# Shaping a nanobody against a response regulator's receiver domain

The target is the signal receiver domain of a two-component system response regulator from an unclassified Synechococcus.

Target sequence: MSSALVAIVDDDPRIQELLGAELTDLDQPHCSYCSADALLTDINNSQPALIFLDVLMPGMGGMECLQHLRQQGFGGAVVMFSALNDAELQEQAKAAGANGWMLKAALFDNVEAVLNRYLPPA

Starting nanobody, numbered sequentially along the chain: QVQLQESGGGLVQPGGSLRLSCAASGSVSSIFAVGWYRQAPGKQRELVAAIYYVGYIVYADSVKGRFTISRDNAKNTVYLQMNSLKPEDTAVYYCTARLLGRREHYWGQGTQVTVSS

Predicted complex (target, then binder):
């Protein structure tokens, strides 16, 4: 897998653990943030190539976080990560500059495919 | 190696209930997630529910509030309680398990659920 850093932004520690375990098994460097604010504070230090960004979080939600990322000129890939199958939100995320959308239910099947799509080859 | 044995399917009237069971044997300590998928004639297979090793649970939108997935770790068995069944729930239901570090899914043979008056 790629040597680039992947960030997980989700307030649910179970999601952080599950997605982290997948990334570890794939030898993919990664870090986790429990909030949008934590990501935004650390982003210039961590410089992730891909962010899995939860849509629904307490405080600043994922859509607002995406807007801040793009306004700051963050050029990495952002894949929105959601419990919701909501076509209107999916279109809004695309318009705001998200590169993709993944249902949390799809975690069972799809992490490696997302990495292959949005990260450079190792 | 993991083997999955499903049980509990059958014929039921609309509004009825069934409980499916999926008993896992073999190298069960590596199981990352157990899921139930279903396939109706002429349709693609779809996820119904899954339970992950940390207790995280997902449901398809079409079954939320009616179906409940649960796990008995002492028996290495996952259950799908299906309530308020509708004709649209008619399908072959498959138990599947995914092991951490493996892309391969282990599949049961499937059990038929038929909801008909």
């Amino acid at each position: 897998m790629s040597s680039a850093l992947v960030a997980i932004v989700d307030d649910d520690p179970r999601i952080q653990e599950l997605l982290g375990a997948e990334l570890t098994d794939l030898d993919q460097p990664h870090c986790s943030y429990c909030s949008a604010d934590a990501l935004l504070t650390d982003i210039n230090n961590s410089q992730p190539a891909l962010i899995f960004l939860d849509v629904l979080m307490p405080g600043m939600g994922g859509m607002e976080c995406l807007q801040h990322l793009r306004q700051q000129g963050f050029g990495g890939a952002v894949v929105m990560f959601s419990a919701l199958n909501d076509a209107e939100l999916q279109e809004q995320a695309k318009a705001a500059g998200a590169n993709g959308w993944m249902l949390k239910a799809a975690l069972f099947d799809n992490v490696e495919a997302v990495l292959n799509r949005y990260l450079p080859p190792a | 190696q993991v083997q999955l044995q499903e049980s509990g399917g059958g014929l039921v009237q609309p509004g009825g209930s069934l409980r499916l069971s999926c008993a896992a044997s073999g190298s069960v300590s590596s199981i990352f997630a157990v899921g139930w998928y279903r396939q109706a004639p002429g349709k693609q297979r779809e996820l119904v529910a899954a339970i992950y090793y940390v207790g995280y649970i997902v449901y398809a939108d079409s079954v939320k509030g009616r179906f409940t997935i649960s796990r008995d770790n002492a028996k290495n068995t996952v259950y799908l309680q299906m309530n308020s069944l509708k004709p649209e729930d008619t399908a072959v239901y498959y138990c599947t398990a995914r092991l951490l570090g493996r892309r391969e899914h282990y599949w049961g043979q499937g059990t038929q659920v038929t909801v008909s008056s």

Every structure and every shift in binding described here comes from computation, not measurement.

## CDR3 and its acidic neighbours

Step 1 makes two changes in the binder's CDR3, L100R and H105K. Leu100 only grazes target Ala21, while His105 rests on target Phe108 and hydrogen-bonds to Asp109. Given this pair, the model expects greatly improved binding. Arg100 lies along target Ala21 and forms a salt bridge with Asp25, and Lys105 forms another with Asp109. Positive charges probably suit these acidic patches, though neither change is tested alone. Both enter the parent sequence, the best design so far.

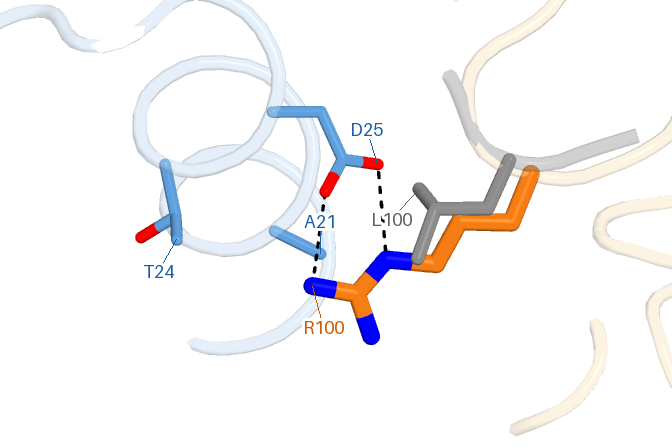
L100R beside target Ala21, Thr24 and Asp25, with the old side chain gray, the new one orange and target residues blue. Here and below, any dashes link polar atoms that lie close in one sampled model; the text goes by what most predictions agree on, which may be fewer bonds.

## The aromatic residues of CDR1 and CDR2

Step 2 combines Y52V in CDR2 with G101P in CDR3. Tyr52 sits against target Leu18 and Phe108, and the backbone of Gly101 hydrogen-bonds to target Asp25. Relative to the parent sequence, the pair is likely very detrimental to binding. No reliable bound structure emerges. Valine has much less reach than tyrosine, and proline stiffens a loop and lacks a backbone NH, so either could be responsible.

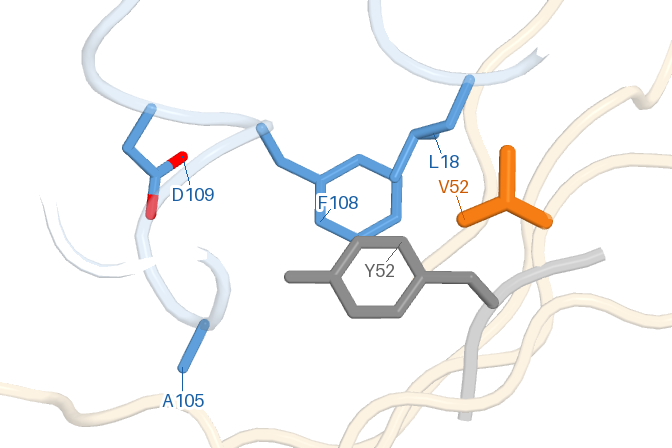
Y52V with target Leu18, Ala105, Phe108 and Asp109.

Step 3 tries F32M and Y53P. Phe32, in CDR1, touches target Leu18 and Glu22. Tyr53, in CDR2, lies against target Glu17 and Leu18 and hydrogen-bonds to the glutamate. Predicted affinity falls far below that of the parent sequence, and the model cannot place the binder with confidence. Removing both rings may leave too little cover over the target's helix, and proline may also distort CDR2.

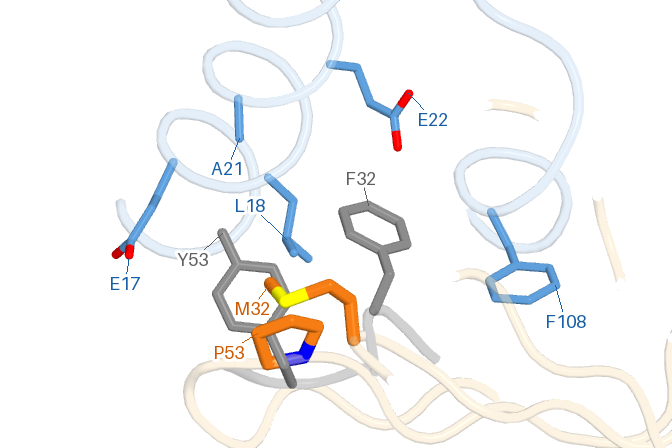
F32M and Y53P near target Glu17, Leu18, Ala21 and Glu22.

Step 4 pairs F32L with Y56F. Phe32 meets target Leu18 and Glu22, while Tyr56 of CDR2 contacts target Ile15, Leu18 and Phe108. Here the prediction is that binding goes sharply down. The docking is again uncertain. Both changes look conservative, but the ring at 32, the hydroxyl at 56, or both, seem to matter.

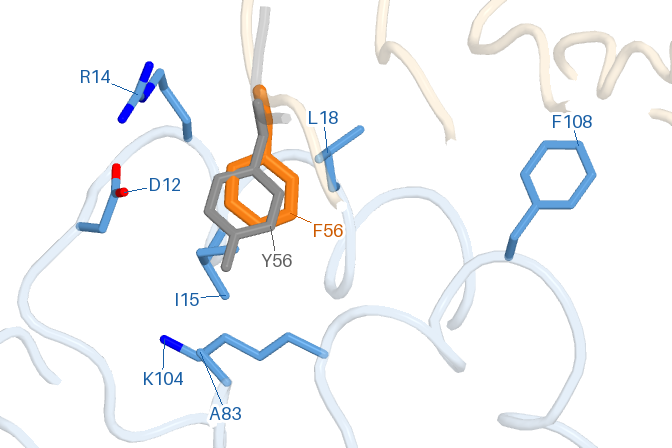
Y56F among target Arg14, Ile15, Leu18, Lys104 and Phe108.

Step 5 brings in F32Y and Y52I. Both original rings touch target Leu18, with Phe32 also reaching Glu22 and Tyr52 reaching Phe108. Given these changes, the model expects much weaker binding, and it finds no convincing complex. Isoleucine may be a poor substitute for a flat ring at 52, although the added hydroxyl at 32 could also interfere.

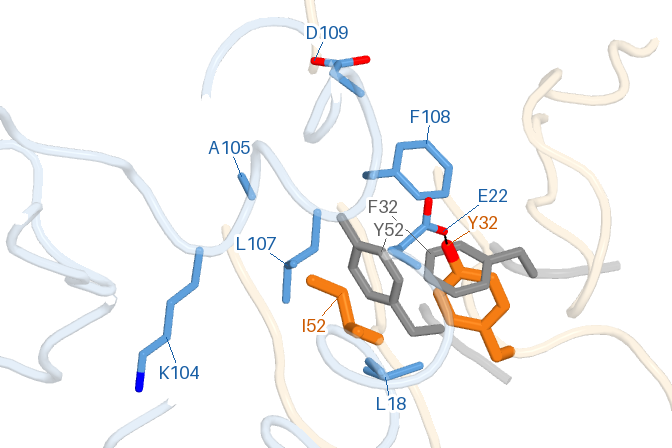
F32Y and Y52I with target Leu18, Glu22, Leu107 and Phe108.

Step 6 tests Y56L and G101S, replacing the ring that spans target Ile15, Leu18 and Phe108 and the glycine whose backbone bonds to target Asp25. The combination is likely to be far worse for binding than the parent sequence. Leu56 reaches only Ile15, and Ser101 makes no lasting contact. The smaller side chain at 56 and a less flexible backbone at 101 are both plausible causes.

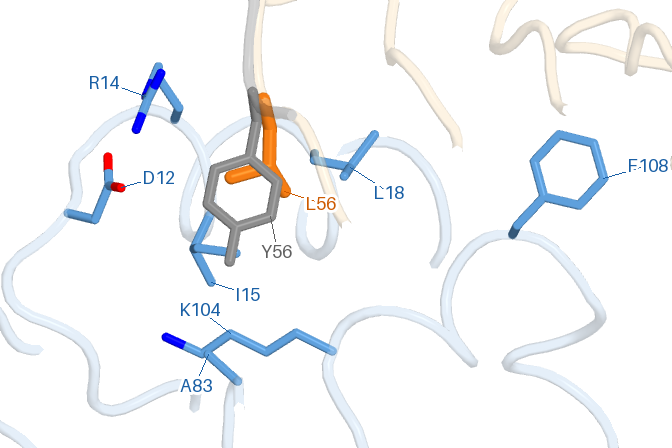
Y56L near target Arg14, Ile15, Leu18 and Phe108.

Step 7 makes a single change, Y53V, at the tyrosine that lies against target Glu17 and Leu18 and hydrogen-bonds to Glu17. Computed affinity is diminished versus the parent sequence. Val53 has no consistent contact with the target, and gains elsewhere, such as binder Phe32 meeting target Ala21, do not compensate. Valine probably cannot replace the ring's broad surface. Nothing from steps 2 to 7 is carried forward.

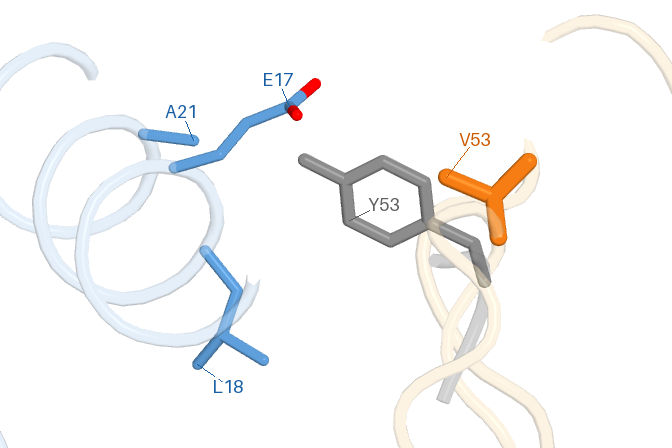
Y53V beside target Glu17, Leu18 and Ala21.

## The tip of CDR2 and the edge of CDR3

Step 8 combines V54E and R103N. Val54 nestles against target Arg14, Glu17 and Leu18, while Arg103 forms salt bridges with target Glu22 and Glu112. The model's call is that binding is far down, with no trustworthy bound arrangement. Glu54 might be repelled by target Glu17, and asparagine gives up the charge at 103. The pair is discarded.

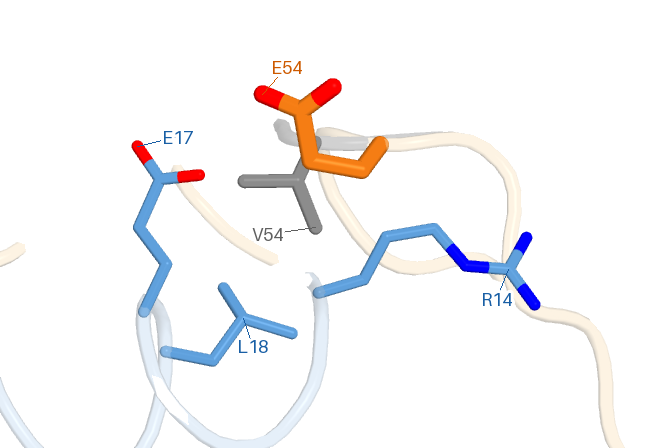
V54E with target Arg14, Glu17 and Leu18.

Step 9 tries V54T alone, at the same valine beside target Arg14, Glu17 and Leu18. Given this change, the model expects improved binding. Thr54 keeps the same neighbours. Binder Tyr52 gains hydrogen bonds to the backbone of target Lys104 and Ala105, and binder Ala33 meets target Phe108, though Tyr53 loses its bond to target Glu17. Threonine has valine's shape plus a hydroxyl, which may suit a spot flanked by charges. V54T joins the parent sequence.

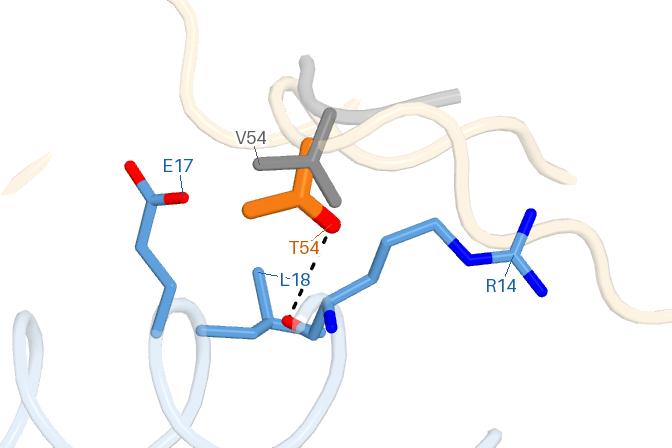
V54T with target Arg14, Glu17 and Leu18.

Step 10 is R103K. In the current parent sequence, Arg103 forms a salt bridge with target Glu112. The swap is likely neutral for binding. Lys103 makes the same bridge, which suggests that arginine's particular shape is not needed here. With no clear gain, Arg103 stays.

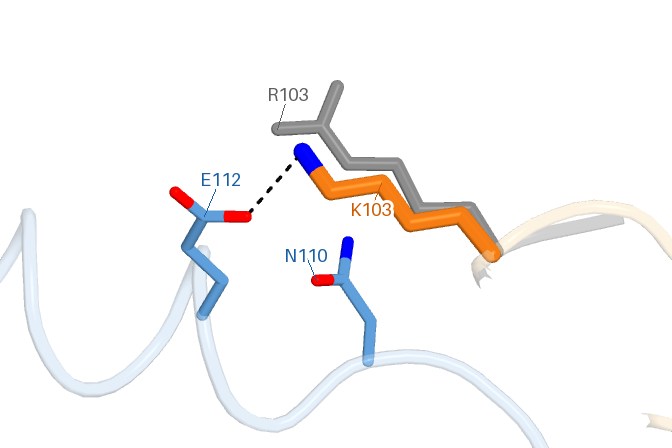
R103K near target Asn110 and Glu112.

## Around target Leu18 and Phe108

Step 11 makes G35D in CDR1 and Y52H in CDR2. Gly35 just brushes target Phe108. Tyr52 contacts target Leu18 and Leu107 and hydrogen-bonds to the backbone of Lys104, Ala105 and Phe108. Predicted affinity is greatly diminished versus the parent sequence. His52 touches Leu18 and Phe108 but makes none of those bonds, and Asp35 lands near the like-charged target Asp109. Repulsion and a smaller, more polar ring may both contribute, and neither change is kept.

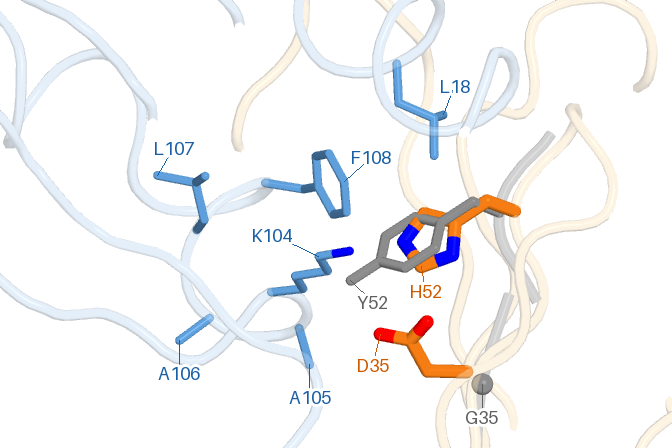
Y52H and G35D with target Leu18, Lys104, Ala105, Leu107 and Phe108.

Step 12 pairs V34M with T54V. Val34, in CDR1, makes only glancing contact with target Phe108, and Thr54 sits against target Arg14, Glu17 and Leu18. Here the prediction is that binding is down. Met34 has no stable target contact. Val54 keeps the same neighbours, but binder Tyr52 loses the backbone bonds gained in step 9. Undoing that step probably explains some of the loss, leaving methionine's share unclear. The parent sequence stands.

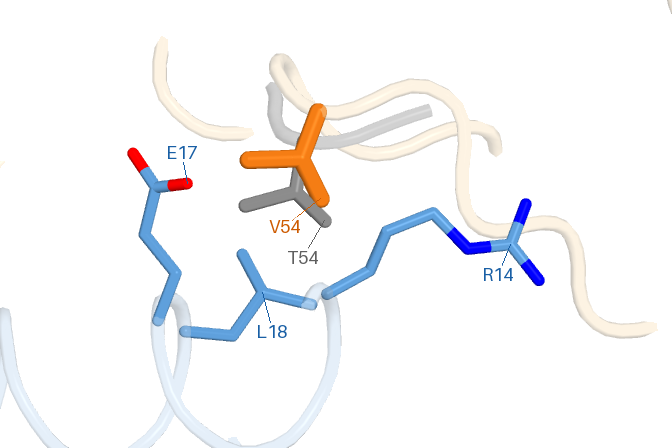
T54V beside target Arg14, Glu17 and Leu18.

Step 13 tests Y53K, where the tyrosine now rests against target Glu17 and Leu18 without a hydrogen bond. Given this change, the model expects much weaker binding. Lys53 finds no steady partner despite the nearby glutamate, and binder Tyr52 loses its hold on target Lys104, Ala105 and Leu107. As with valine, the missing ring seems to be the problem, so Tyr53 stays.

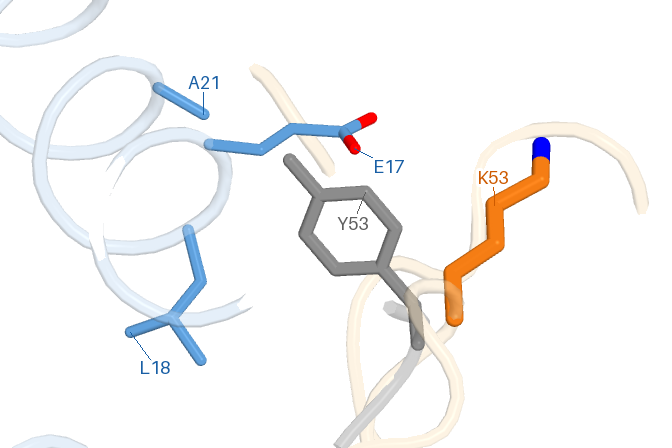
Y53K near target Glu17, Leu18 and Ala21.

Step 14 makes two CDR2 changes, Y52F and V58E. Tyr52 touches target Leu18 and Leu107 and bonds to the backbone of Lys104, Ala105 and Phe108, while Val58 touches target Ala105. Relative to the parent sequence, the pair is likely beneficial for binding. Phe52 gives up the hydrogen bonds and settles against Leu18, Leu107 and Phe108. Glu58 keeps Ala105 and also reaches Lys104.

A nonpolar ring plausibly suits this hydrophobic patch, and glutamate may favor the nearby lysine, although no salt bridge appears. The credit cannot be divided, and both changes are carried forward.

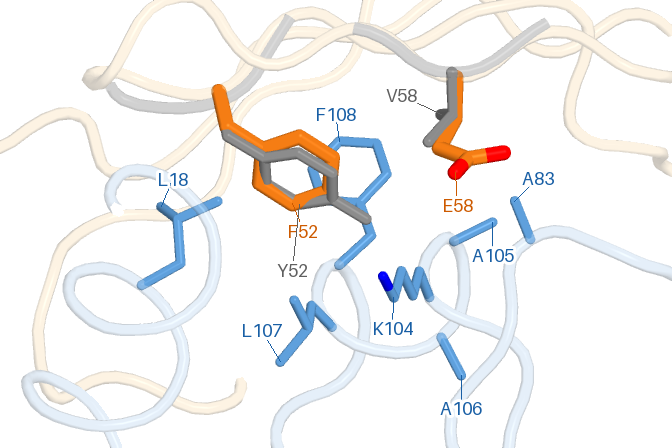
Y52F and V58E with target Leu18, Lys104, Ala105, Leu107 and Phe108.

## The Phe108 patch and its polar rim

Step 15 tries R103H, at the arginine paired with target Glu112. Predicted affinity is about the same as in the parent sequence. His103 hydrogen-bonds to target Asn110 and Glu112 and leans against Asn110. These contacts seem to make up for the lost salt bridge, but they bring no advantage, and Arg103 remains.

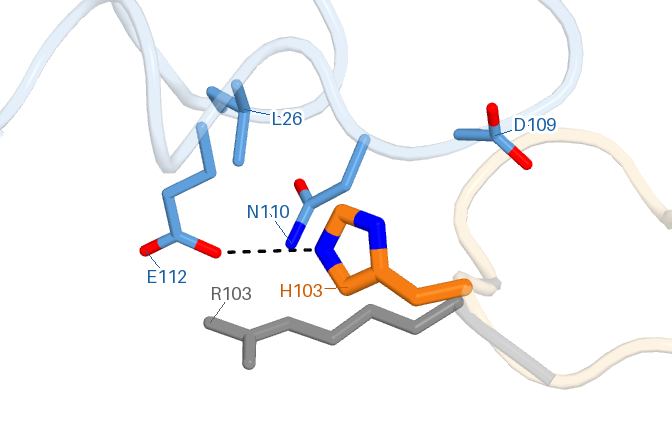
R103H near target Asp109, Asn110 and Glu112.

Step 16 is A97F, at a CDR3 alanine that only skims target Phe108. The model's call is that binding drops steeply. Phe97 makes no sustained target contact. Binder Ala33 and Tyr37 lose touch with target Phe108, and Phe52 with target Leu107, while binder Phe32 and Tyr56 move onto Phe108. The bulky ring probably disturbs the nanobody's own packing and shifts the interface. It is not kept.

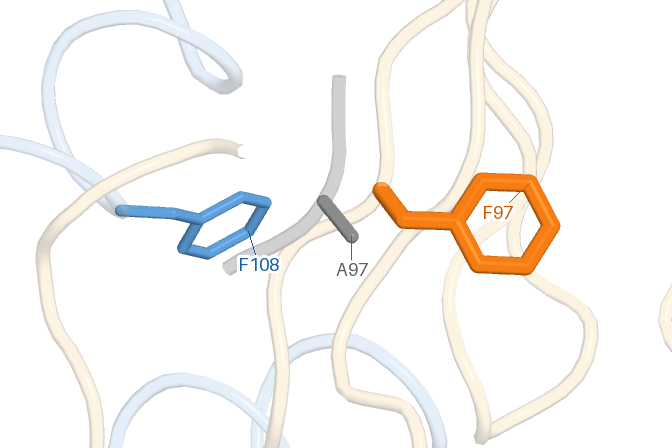
A97F with target Phe108.

Step 17 tests F52Q, replacing the ring that sits among target Leu18, Leu107 and Phe108. Given this change, the model expects far weaker binding than for the parent sequence, and it cannot settle on a complex. A flexible, polar amide likely fills this greasy patch poorly. This change isolates position 52 and supports the need for a large ring there.

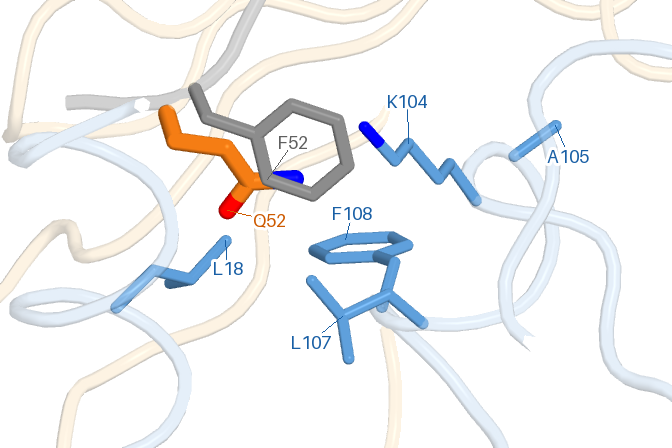
F52Q among target Leu18, Lys104, Ala105, Leu107 and Phe108.

Step 18 combines V34M and R103H. Val34 lightly touches target Phe108, and Arg103 forms its salt bridge with target Glu112. Relative to the parent sequence, the pair is likely detrimental to binding. Met34 still only brushes Phe108, and His103 now just grazes target Asp109. Since R103H alone is about neutral, suspicion falls on methionine, on its own or in combination, though its contacts do not show why. Neither change is adopted.

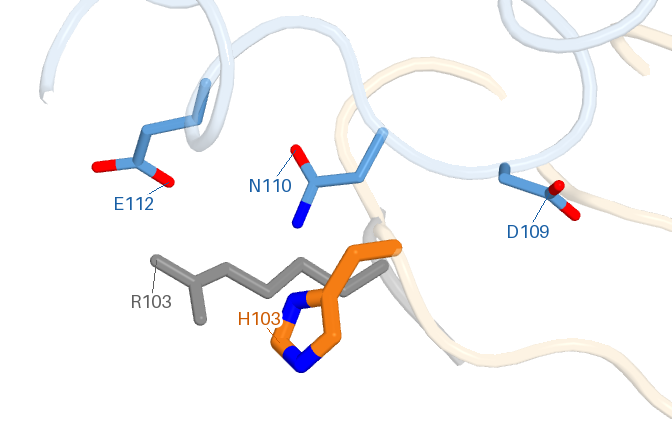
R103H with target Asp109, Asn110 and Glu112.

## What this target wants from a binder

The best design is the one from step 14, carrying Y52F, V54T, V58E, L100R and H105K. It has a confidently modelled interface and is predicted to bind far better than the starting nanobody.

Final sequence: QVQLQESGGGLVQPGGSLRLSCAASGSVSSIFAVGWYRQAPGKQRELVAAIFYTGYIEYADSVKGRFTISRDNAKNTVYLQMNSLKPEDTAVYYCTARLRGRREKYWGQGTQVTVSS

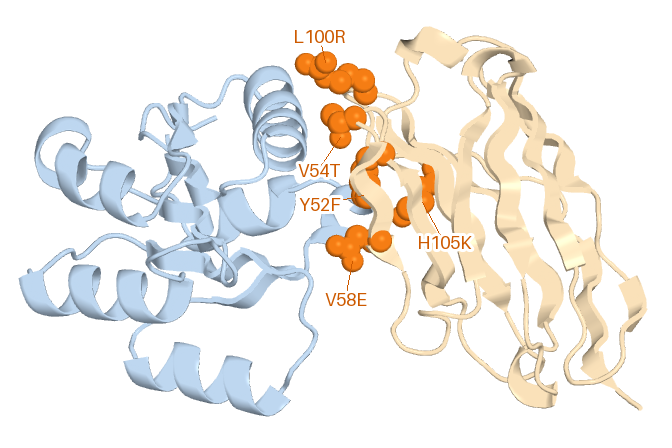
The whole final complex, with the target pale blue, the binder pale orange and side chains that differ from the start as orange spheres.

The predictions favor aromatic cover over the hydrophobic patch formed by target Ile15, Leu18, Leu107 and Phe108. Binder position 52 does best with phenylalanine or tyrosine, and position 53 with tyrosine. Phe32 and Tyr56 also look worth keeping, though they are only ever changed alongside another residue. Binder Ala33, Tyr37, Ala50 and Thr96 help surround target Phe108.

Around that centre, the predictions favor side chains that match the local polarity. Threonine beats valine at binder position 54, and the best design has Glu58 beside target Lys104. In CDR3, Arg98, Arg100 and Lys105 pair with target Glu22, Asp25 and Asp109 respectively, while the backbone of Gly101 bonds to Asp25. Binder position 103 is more forgiving, accepting arginine, lysine or histidine opposite target Glu112.

The predictions argue against giving up the rings at binder positions 52 and 53, and against adding bulk at 97 or, less certainly, at 34. On the evidence of paired changes only, they also disfavor replacing Gly101 or placing an acid at binder position 35 or 54, close to the target's own Asp109 and Glu17.